# Side-chain swaps in a nanobody against a DUF2493 protein

The target is a DUF2493 domain-containing protein from Hyphomicrobiales.

Target sequence: MDIGHGNGVERVAVVGSRERLDRHAVEAAIAALPAGTIVVSGGCRGVDSWAADAARARGLPVTELLPDLGGVRSRGEASRRYHERNQQVVDAADRVIAFVAPSRKGGTEDTIRRAQRAGKPVQIA

Starting nanobody, numbered sequentially along the chain: QLQLVESGGGLVQAGGSMRLSCAASRNTDYSTVGWHRQAPGKQRELVAKILGRRTDYADSVKGRFTISRDNTKNTVYLQMNSLKVEDTAVYYCAAVDSYDHDIYWGQGTQVTVSS

Computed backbone of the complex, before any changes:
């Protein structure tokens, strides 16, 4: 076996609560990634954007996945599309780094549950 | 709670340009903001959206329309170039909150493209 798993080129999703204000923690997490890591982001402001910016500053590839809100007219439809996006983020990643808030609410928690269900490692930050 | 007001619509010749504005009563940074349009007898369709710095467009408007955001003014713009008669519609701004998924709509602004 060449390079062991988890140390080679892999896809890492970085997600987080909008309550997180500590940009430096996100930047530190990106700085610690192996060279060539593909960063997967949901495209939101805050953690998502800080992760994407830091990854680009390191020259890491970034994949941003936005919800498909075409034709959405109701809260229920919007929720389904956001949850589909969260699933796409998990599907595109080998592991997840999640920046949680004390409330443990919102889209970040949905992404964590989906990653756990898929058997993918989640690092709680 | 969130109020959206569209402006900038009107009559324009085919091939012309027009810029729509969507002024929000508060910050929309954590919302997906989109421009939708509805032509007579047709269903409302999303033509452009912005979330954070990421943008996406319907195939029918790619290369002609540009969505942008000015956070200092809480305003999202739709720049429409190379307009076609088929672009004639009422254009609506919508914002969908990323966490609770509430949807807020503006009143709409008419865009009419004459041949």
């Amino acid at each position: 076996m060449d390079i062991g798993h988890g140390n080679g080129v892999e896809r890492v999703a970085v997600v987080g609560s909008r309550e997180r204000l500590d940009r430096h923690a996100v930047e530190a997490a990106i700085a610690a990634l192996p060279a060539g890591t593909i960063v997967v982001s949901g495209g939101c402001r805050g953690v998502d954007s800080w992760a994407a910016d830091a990854a680009r500053a390191r020259g890491l590839p970034v994949t941003e996945l936005l919800p498909d809100l075409g034709g959405v007219r109701s809260r229920g439809e919007a929720s389904r599309r956001y949850h589909e996006r969260n699933q796409q983020v998990v599907d595109a990643a080998d592991r997840v780094i999640a920046f949680v808030a004390p409330s443990r609410k919102g889209g970040t928690e949905d992404t964590i549950r989906r990653a756990q269900r898929a058997g993918k490692p989640v690092q709680i930050a | 709670q969130l109020q959206l007001v569209e402006s900038g619509g009107g009559l324009v010749q085919a091939g012309g340009s027009m810029r729509l504005s969507c002024a929000a009563s508060r910050n929309t940074d954590y919302s997906t903001v989109g421009w939708h349009r509805q032509a007579p007898g047709k269903q409302r369709e999303l033509v452009a959206k912005i979330l954070g710095r990421r943008t996406d467009y319907a195939d029918s408007v790619k290369g002609r329309f540009t969505i942008s955001r000015d956070n200092t003014k809480n305003t999202v713009y739709l720049q429409m170039n190379s307009l076609k008669v088929e672009d004639t519609a009422v254009y609506y701004c919508a914002a969908v909150d990323s966490y609770d998924h509430d949807i807020y709509w503006g009143q709409g602004t008419q865009v009419t493209v004459s041949s």

None of these binders has been made or tested; all structures and outcomes are computed predictions.

## V96T and D100G

If we make V96T and D100G in the binder's CDR3, do we lose affinity?

Yes, predicted affinity falls, and both swaps are dropped. V96 rests against target L69 and Y82 and makes a backbone hydrogen bond to Y82, while D100 makes one to target R75. The mutant cannot be placed reliably. Threonine may be too polar there, or glycine may loosen the loop, but their effects cannot be separated.

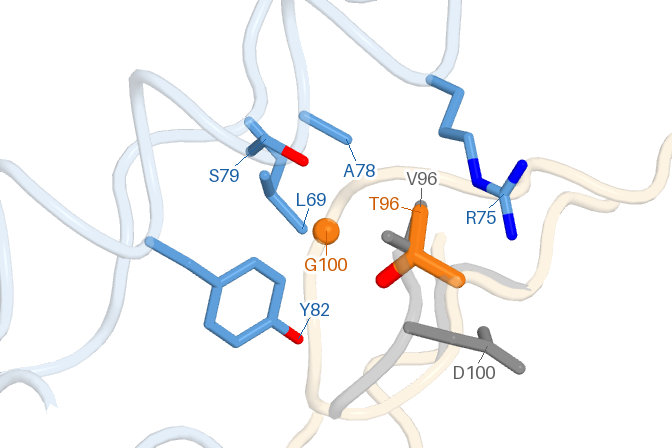
V96T and D100G laid onto the earlier pose, with old side chains gray, new ones orange, and target L69, R75, A78, S79 and Y82 blue. Here and below, any dashes link polar atoms that lie close in one sampled model; the text goes by what most predictions agree on, which may be fewer bonds.

## T32Y

Does T32Y in CDR1 improve or worsen binding?

It improves predicted binding and is carried forward. T32 touches target L69 and hydrogen-bonds to Y82. Tyrosine gives up that bond but covers target L69 and G70, suggesting that this loop suits a broad ring. The whole pose also shifts: binder Y30 trades target R18 for C44 and S49, and binder D29 loses its salt bridge to target R45.

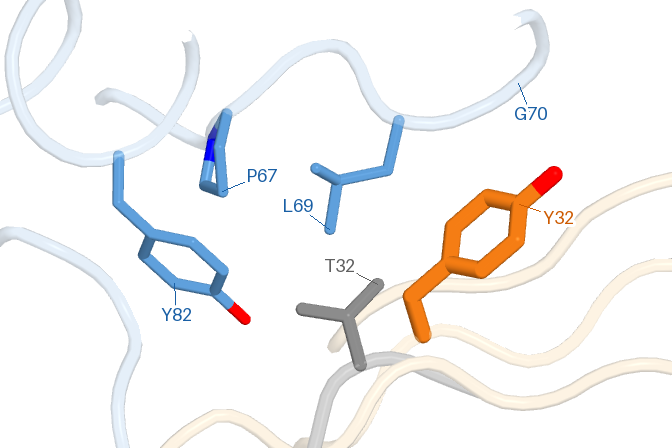
T32Y beside target P67, L69, G70 and Y82.

## S31D

True or false: the S31D mutant and the best design so far bind about equally?

False; the mutant is predicted to bind better, and D31 stays. This CDR1 serine has no lasting contact, whereas aspartate forms a salt bridge with target R45. The attraction plausibly outweighs a new close approach between that arginine and binder R26, which is also positive.

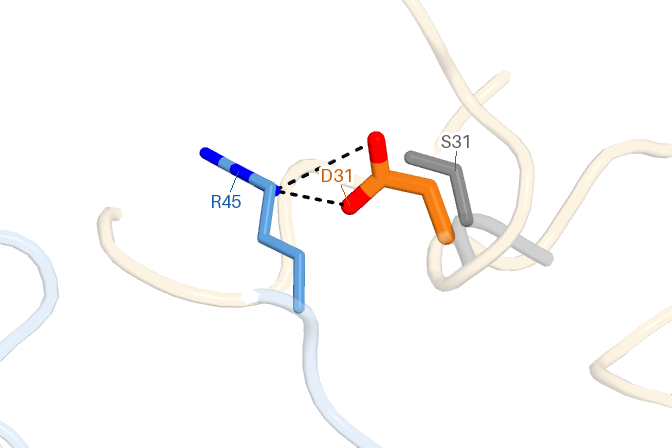
S31D with target R45.

## H101A

In which direction does H101A in CDR3 shift affinity?

Sharply downward, by prediction, so histidine remains. H101 lies against target A78, S79 and Y82 and hydrogen-bonds to S79. With alanine, no dependable binding arrangement emerges. A methyl group probably cannot replace either the ring's fit against this helix or its hydrogen bond.

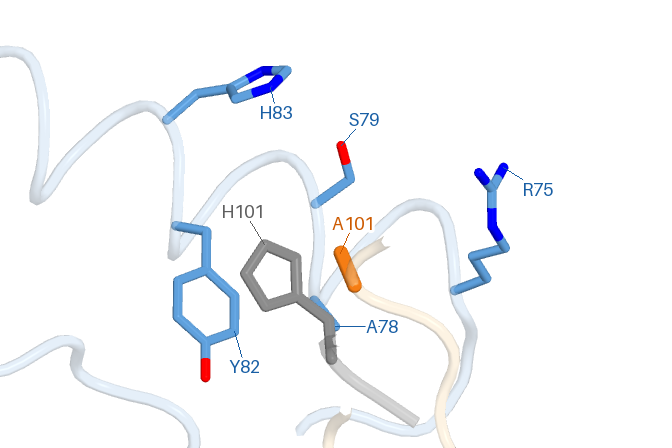
H101A among target R75, A78, S79, Y82 and H83.

## Y99D

Relative to the best design so far, is the Y99D mutant a tighter or a looser binder?

Looser, as modelled, and it is set aside. Y99 in CDR3 touches target R18, and aspartate keeps that contact while adding a salt bridge. Elsewhere, binder D29 regains target R45 and binder R26 moves away from it, but binder Y30 loses target S49 and binder K49 loses its salt bridge to target D68. Those losses may outweigh the gains.

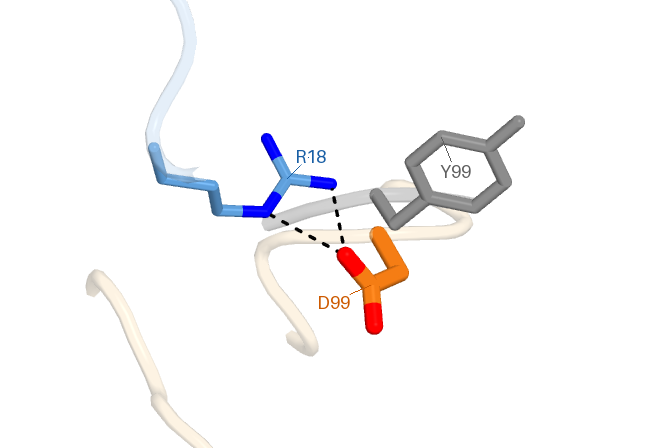
Y99D beside target R18, with the old binder laid onto the new pose.

## R26Q

If we introduce R26Q in CDR1, should we expect the binder to improve?

No, expect a decline, so R26 is retained. Glutamine removes the positive charge near target R45 but finds no stable partner. Binder Y30 meanwhile loses its packing against target C44, R45 and S49. That may cost more than is recovered by new hydrogen bonds from binder Y30 and D31 to R45, and by D31 touching C44.

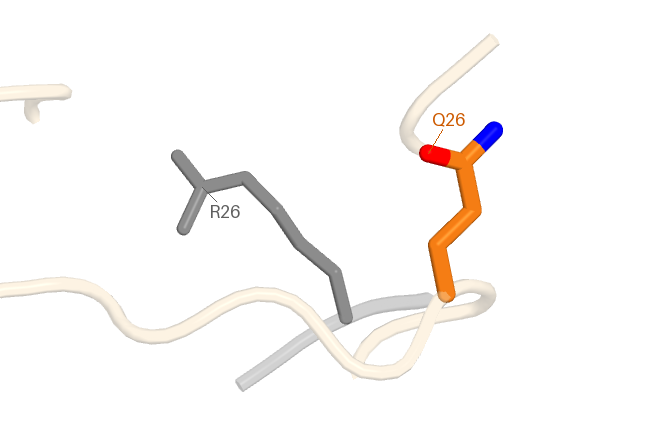
R26Q, with the old binder laid onto the new pose and no target residue near enough to draw.

## Y30E

If we make Y30E in CDR1, do we lose affinity?

Yes, computed affinity falls, and tyrosine stays. Its ring spans target C44, R45 and S49, whereas glutamate reaches only R45 and forms no salt bridge. Although binder D29 now touches R45 and binder R26 moves clear of it, the lost aromatic surface appears to matter more.

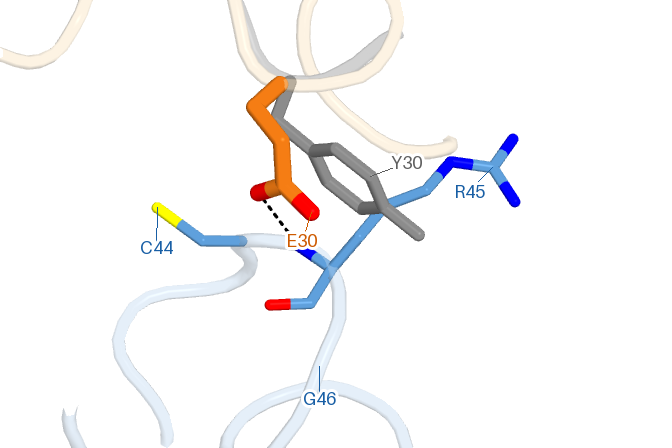
Y30E near target C44, R45 and G46, with the old binder laid onto the new pose.

## I103T

Can you tell whether I103T in CDR3 improves or worsens binding?

It greatly worsens predicted binding and is discarded. I103 nestles against the target loop at V72, R73 and S74. The smaller, more polar threonine holds none of these contacts, and binder K49 loses its salt bridge to target D68. This loop seems to need a nonpolar partner.

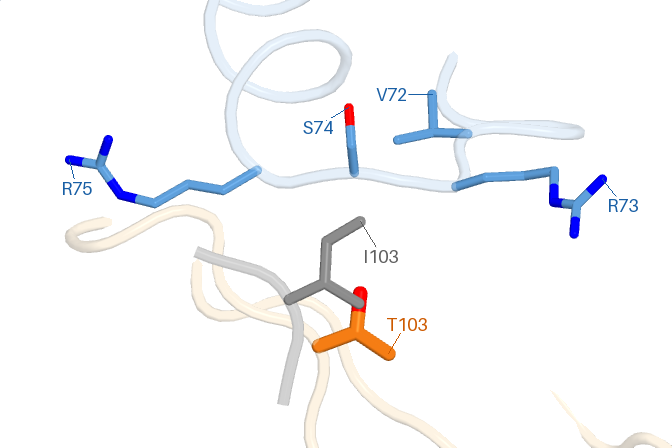
I103T beside target V72, R73, S74 and R75.

## D31E and S98L

True or false: a mutant with D31E and S98L binds about as well as the best design so far?

False; it is predicted to bind far worse, and neither swap is kept. Binder D31 forms a salt bridge with target R45, while binder S98 hydrogen-bonds to R45 and touches target Y82. Glutamate lengthens the acid and leucine removes the hydroxyl, so either could disturb the hold on R45. The mutant's placement is too uncertain to tell.

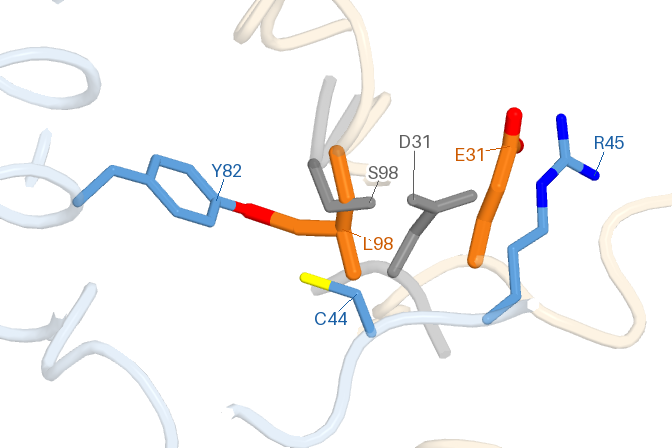
D31E and S98L with target C44, R45 and Y82.

## S98Y and I103V

Which way do S98Y and I103V, both in CDR3, shift affinity?

Upward; predicted affinity rises, and both are carried forward. Y98 gives up serine's hydrogen bond to target R45, keeps Y82 and extends to R18 and C44. V103 stays nonpolar and holds target R73 and S74, though it loses V72.

In CDR1, D29 regains its salt bridge to target R45, binder R26 moves away, and Y30 trades target C44 and S49 for R18. The wider reach of Y98 is a plausible source of the gain, but neither swap is tried alone.

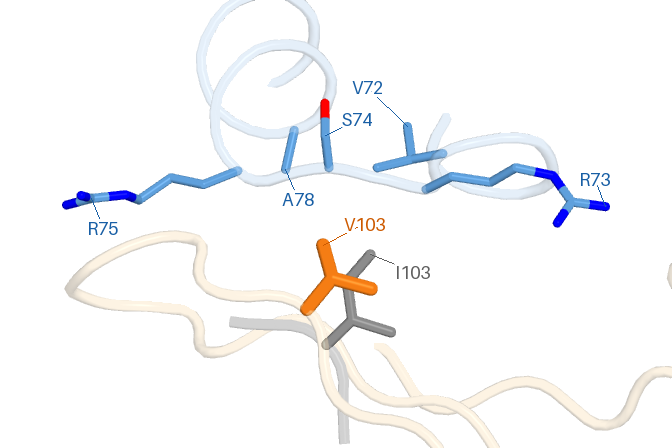
I103V beside target V72, R73, S74, R75 and A78.

## H101W

Is the H101W mutant tighter or looser than the best design so far?

Much looser, by prediction, so H101 stays. Tryptophan keeps target S79 and Y82 and reaches H83, while binder D102 gains packing against target R75. However, the contact with target A78 and the hydrogen bond to S79 disappear. Since alanine also fares badly, the site appears to favor histidine's particular size and polar ring.

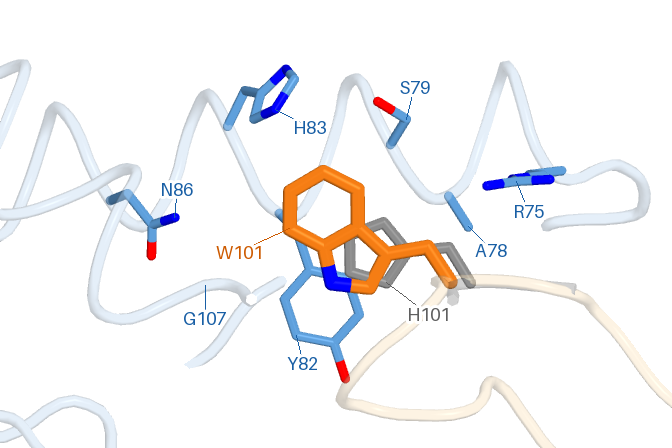
H101W among target residues including A78, S79, Y82 and H83.

## Y30D

Should we expect Y30D to improve the binder?

No, expect a steep decline; the swap is dropped. Y30 here lies against target R18, R45 and G46. Aspartate forms salt bridges with both arginines but packs only against R18, and binder D29 loses its own bridge to R45. As with glutamate, charge seems a poor substitute for the ring, perhaps because D29 and D31 already make this stretch acidic.

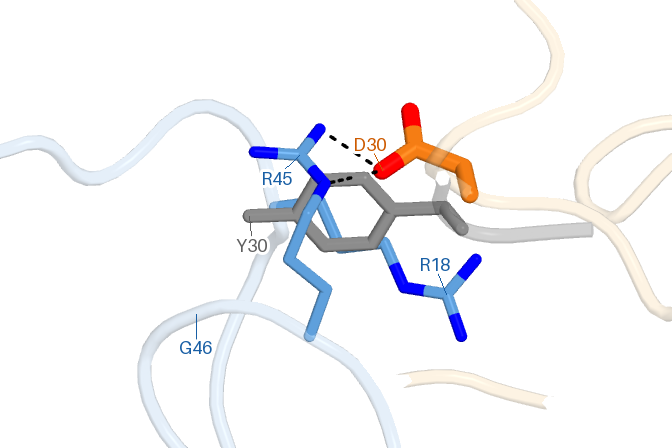
Y30D with target R18, R45 and G46.

## R53L and V103H

If we make R53L in CDR2 and V103H in CDR3, do we lose affinity?

Yes, predicted affinity falls a long way, and both swaps are rejected. Binder R53 forms a salt bridge with target D53 and touches R45, despite the like charges of target R45 and R56. Binder V103 sits against target R73 and S74. The mutant has no trustworthy pose. Leucine cannot make the salt bridge and histidine may fit the loop poorly, so either could be responsible.

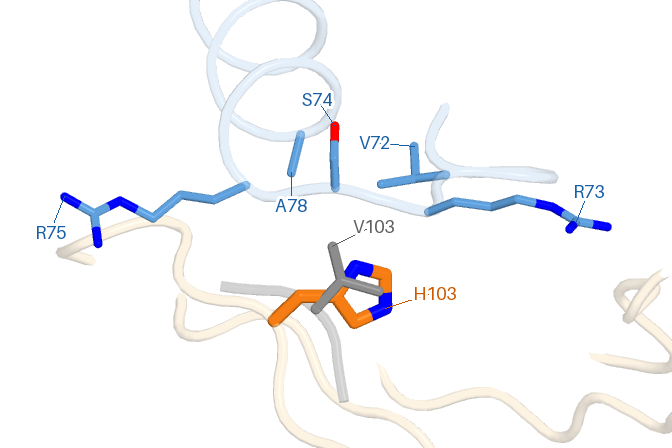
V103H near target V72, R73, S74, R75 and A78.

## Y99D beside Y98

Does Y99D improve or worsen binding in the design carrying Y98 and V103?

It greatly improves predicted binding and is adopted. Y99 now only grazes target R18, whereas aspartate forms a salt bridge with it, and nothing is lost elsewhere. The same swap earlier comes with losses at binder Y30 and K49. Perhaps the neighboring Y98 now supplies the packing on R18, freeing position 99 to supply charge.

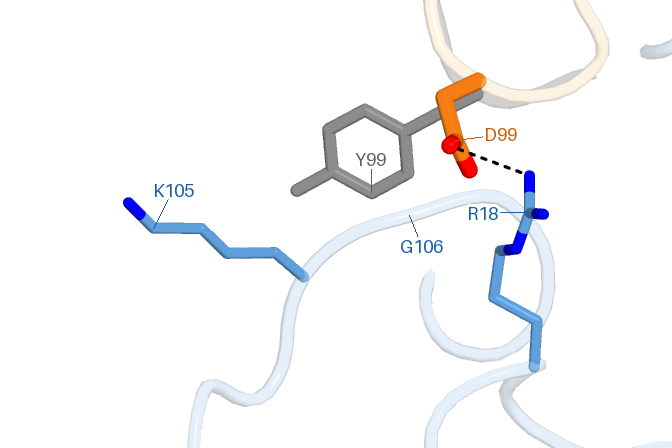
Y99D with target R18, K105 and G106.

## Y32L

True or false: the Y32L mutant and the best design so far bind about equally?

False; its computed binding is far worse, so Y32 remains. The tyrosine rests on target L69, and with leucine the binder finds no convincing position. Given that tyrosine also outperforms threonine, its broad ring probably matters more than hydrophobicity alone.

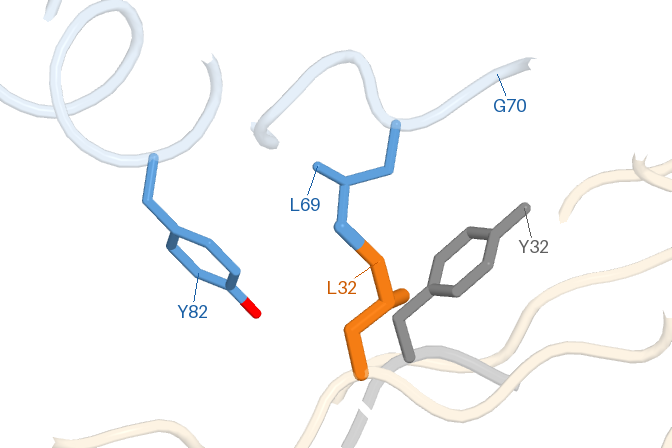
Y32L beside target L69, G70 and Y82.

## D29W and D99Y

In which direction do D29W and D99Y move affinity?

Steeply downward in the prediction, and neither is kept. Binder D29 and D99 form salt bridges with target R45 and R18, respectively. The new rings touch the same arginines but cannot pair with their charges. D99Y reverses a large gain and probably explains at least part of the drop, leaving the share of D29W unknown.

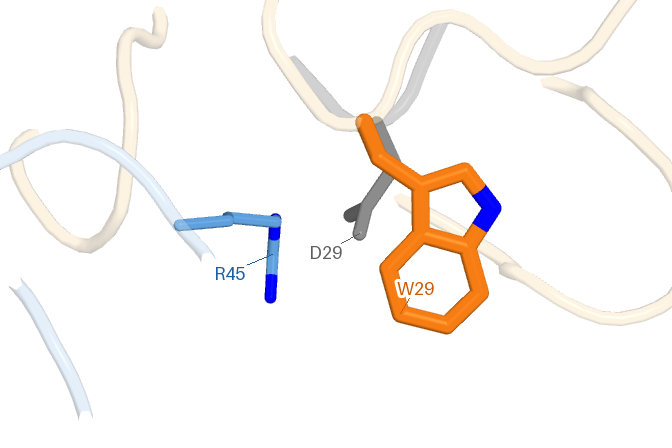
D29W beside target R45.

## The resulting design

Which design comes out best overall?

It carries S31D, T32Y, S98Y, Y99D and I103V. Its interface is modelled with confidence, and it is predicted to bind far better than the starting nanobody.

Final sequence: QLQLVESGGGLVQAGGSMRLSCAASRNTDYDYVGWHRQAPGKQRELVAKILGRRTDYADSVKGRFTISRDNTKNTVYLQMNSLKVEDTAVYYCAAVDYDDHDVYWGQGTQVTVSS

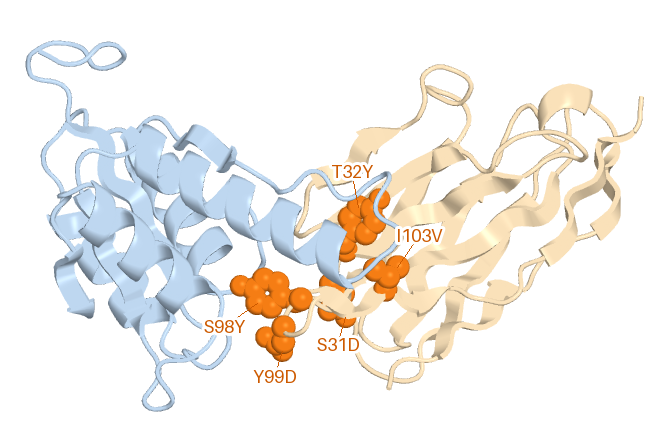
The final complex, with the target pale blue, the binder pale orange and side chains that differ from the start as orange spheres.

## What does this target want from a binder?

The predictions favor tyrosines at binder positions 30 and 32, against target R18 and R45 and against L69, respectively. They favor histidine at 101, fitted to the target helix and hydrogen-bonded to S79. Tyrosine at 98, spanning target R18, C44 and Y82, is favored together with valine at 103, where a branched nonpolar side chain meets target R73 and S74.

Acids are favored at binder 31, although its salt bridge is absent from the final interface, and at 99 once Y98 and V103 are present. Binder D29, K49, R53 and D102 pair with target R45, D68, D53 and R75, respectively, but none is varied alone.

The predictions argue against acids at binder 30, leucine at 32, alanine or tryptophan at 101, threonine at 103 and glutamine at 26. A new salt bridge seems to help only when the surrounding packing survives.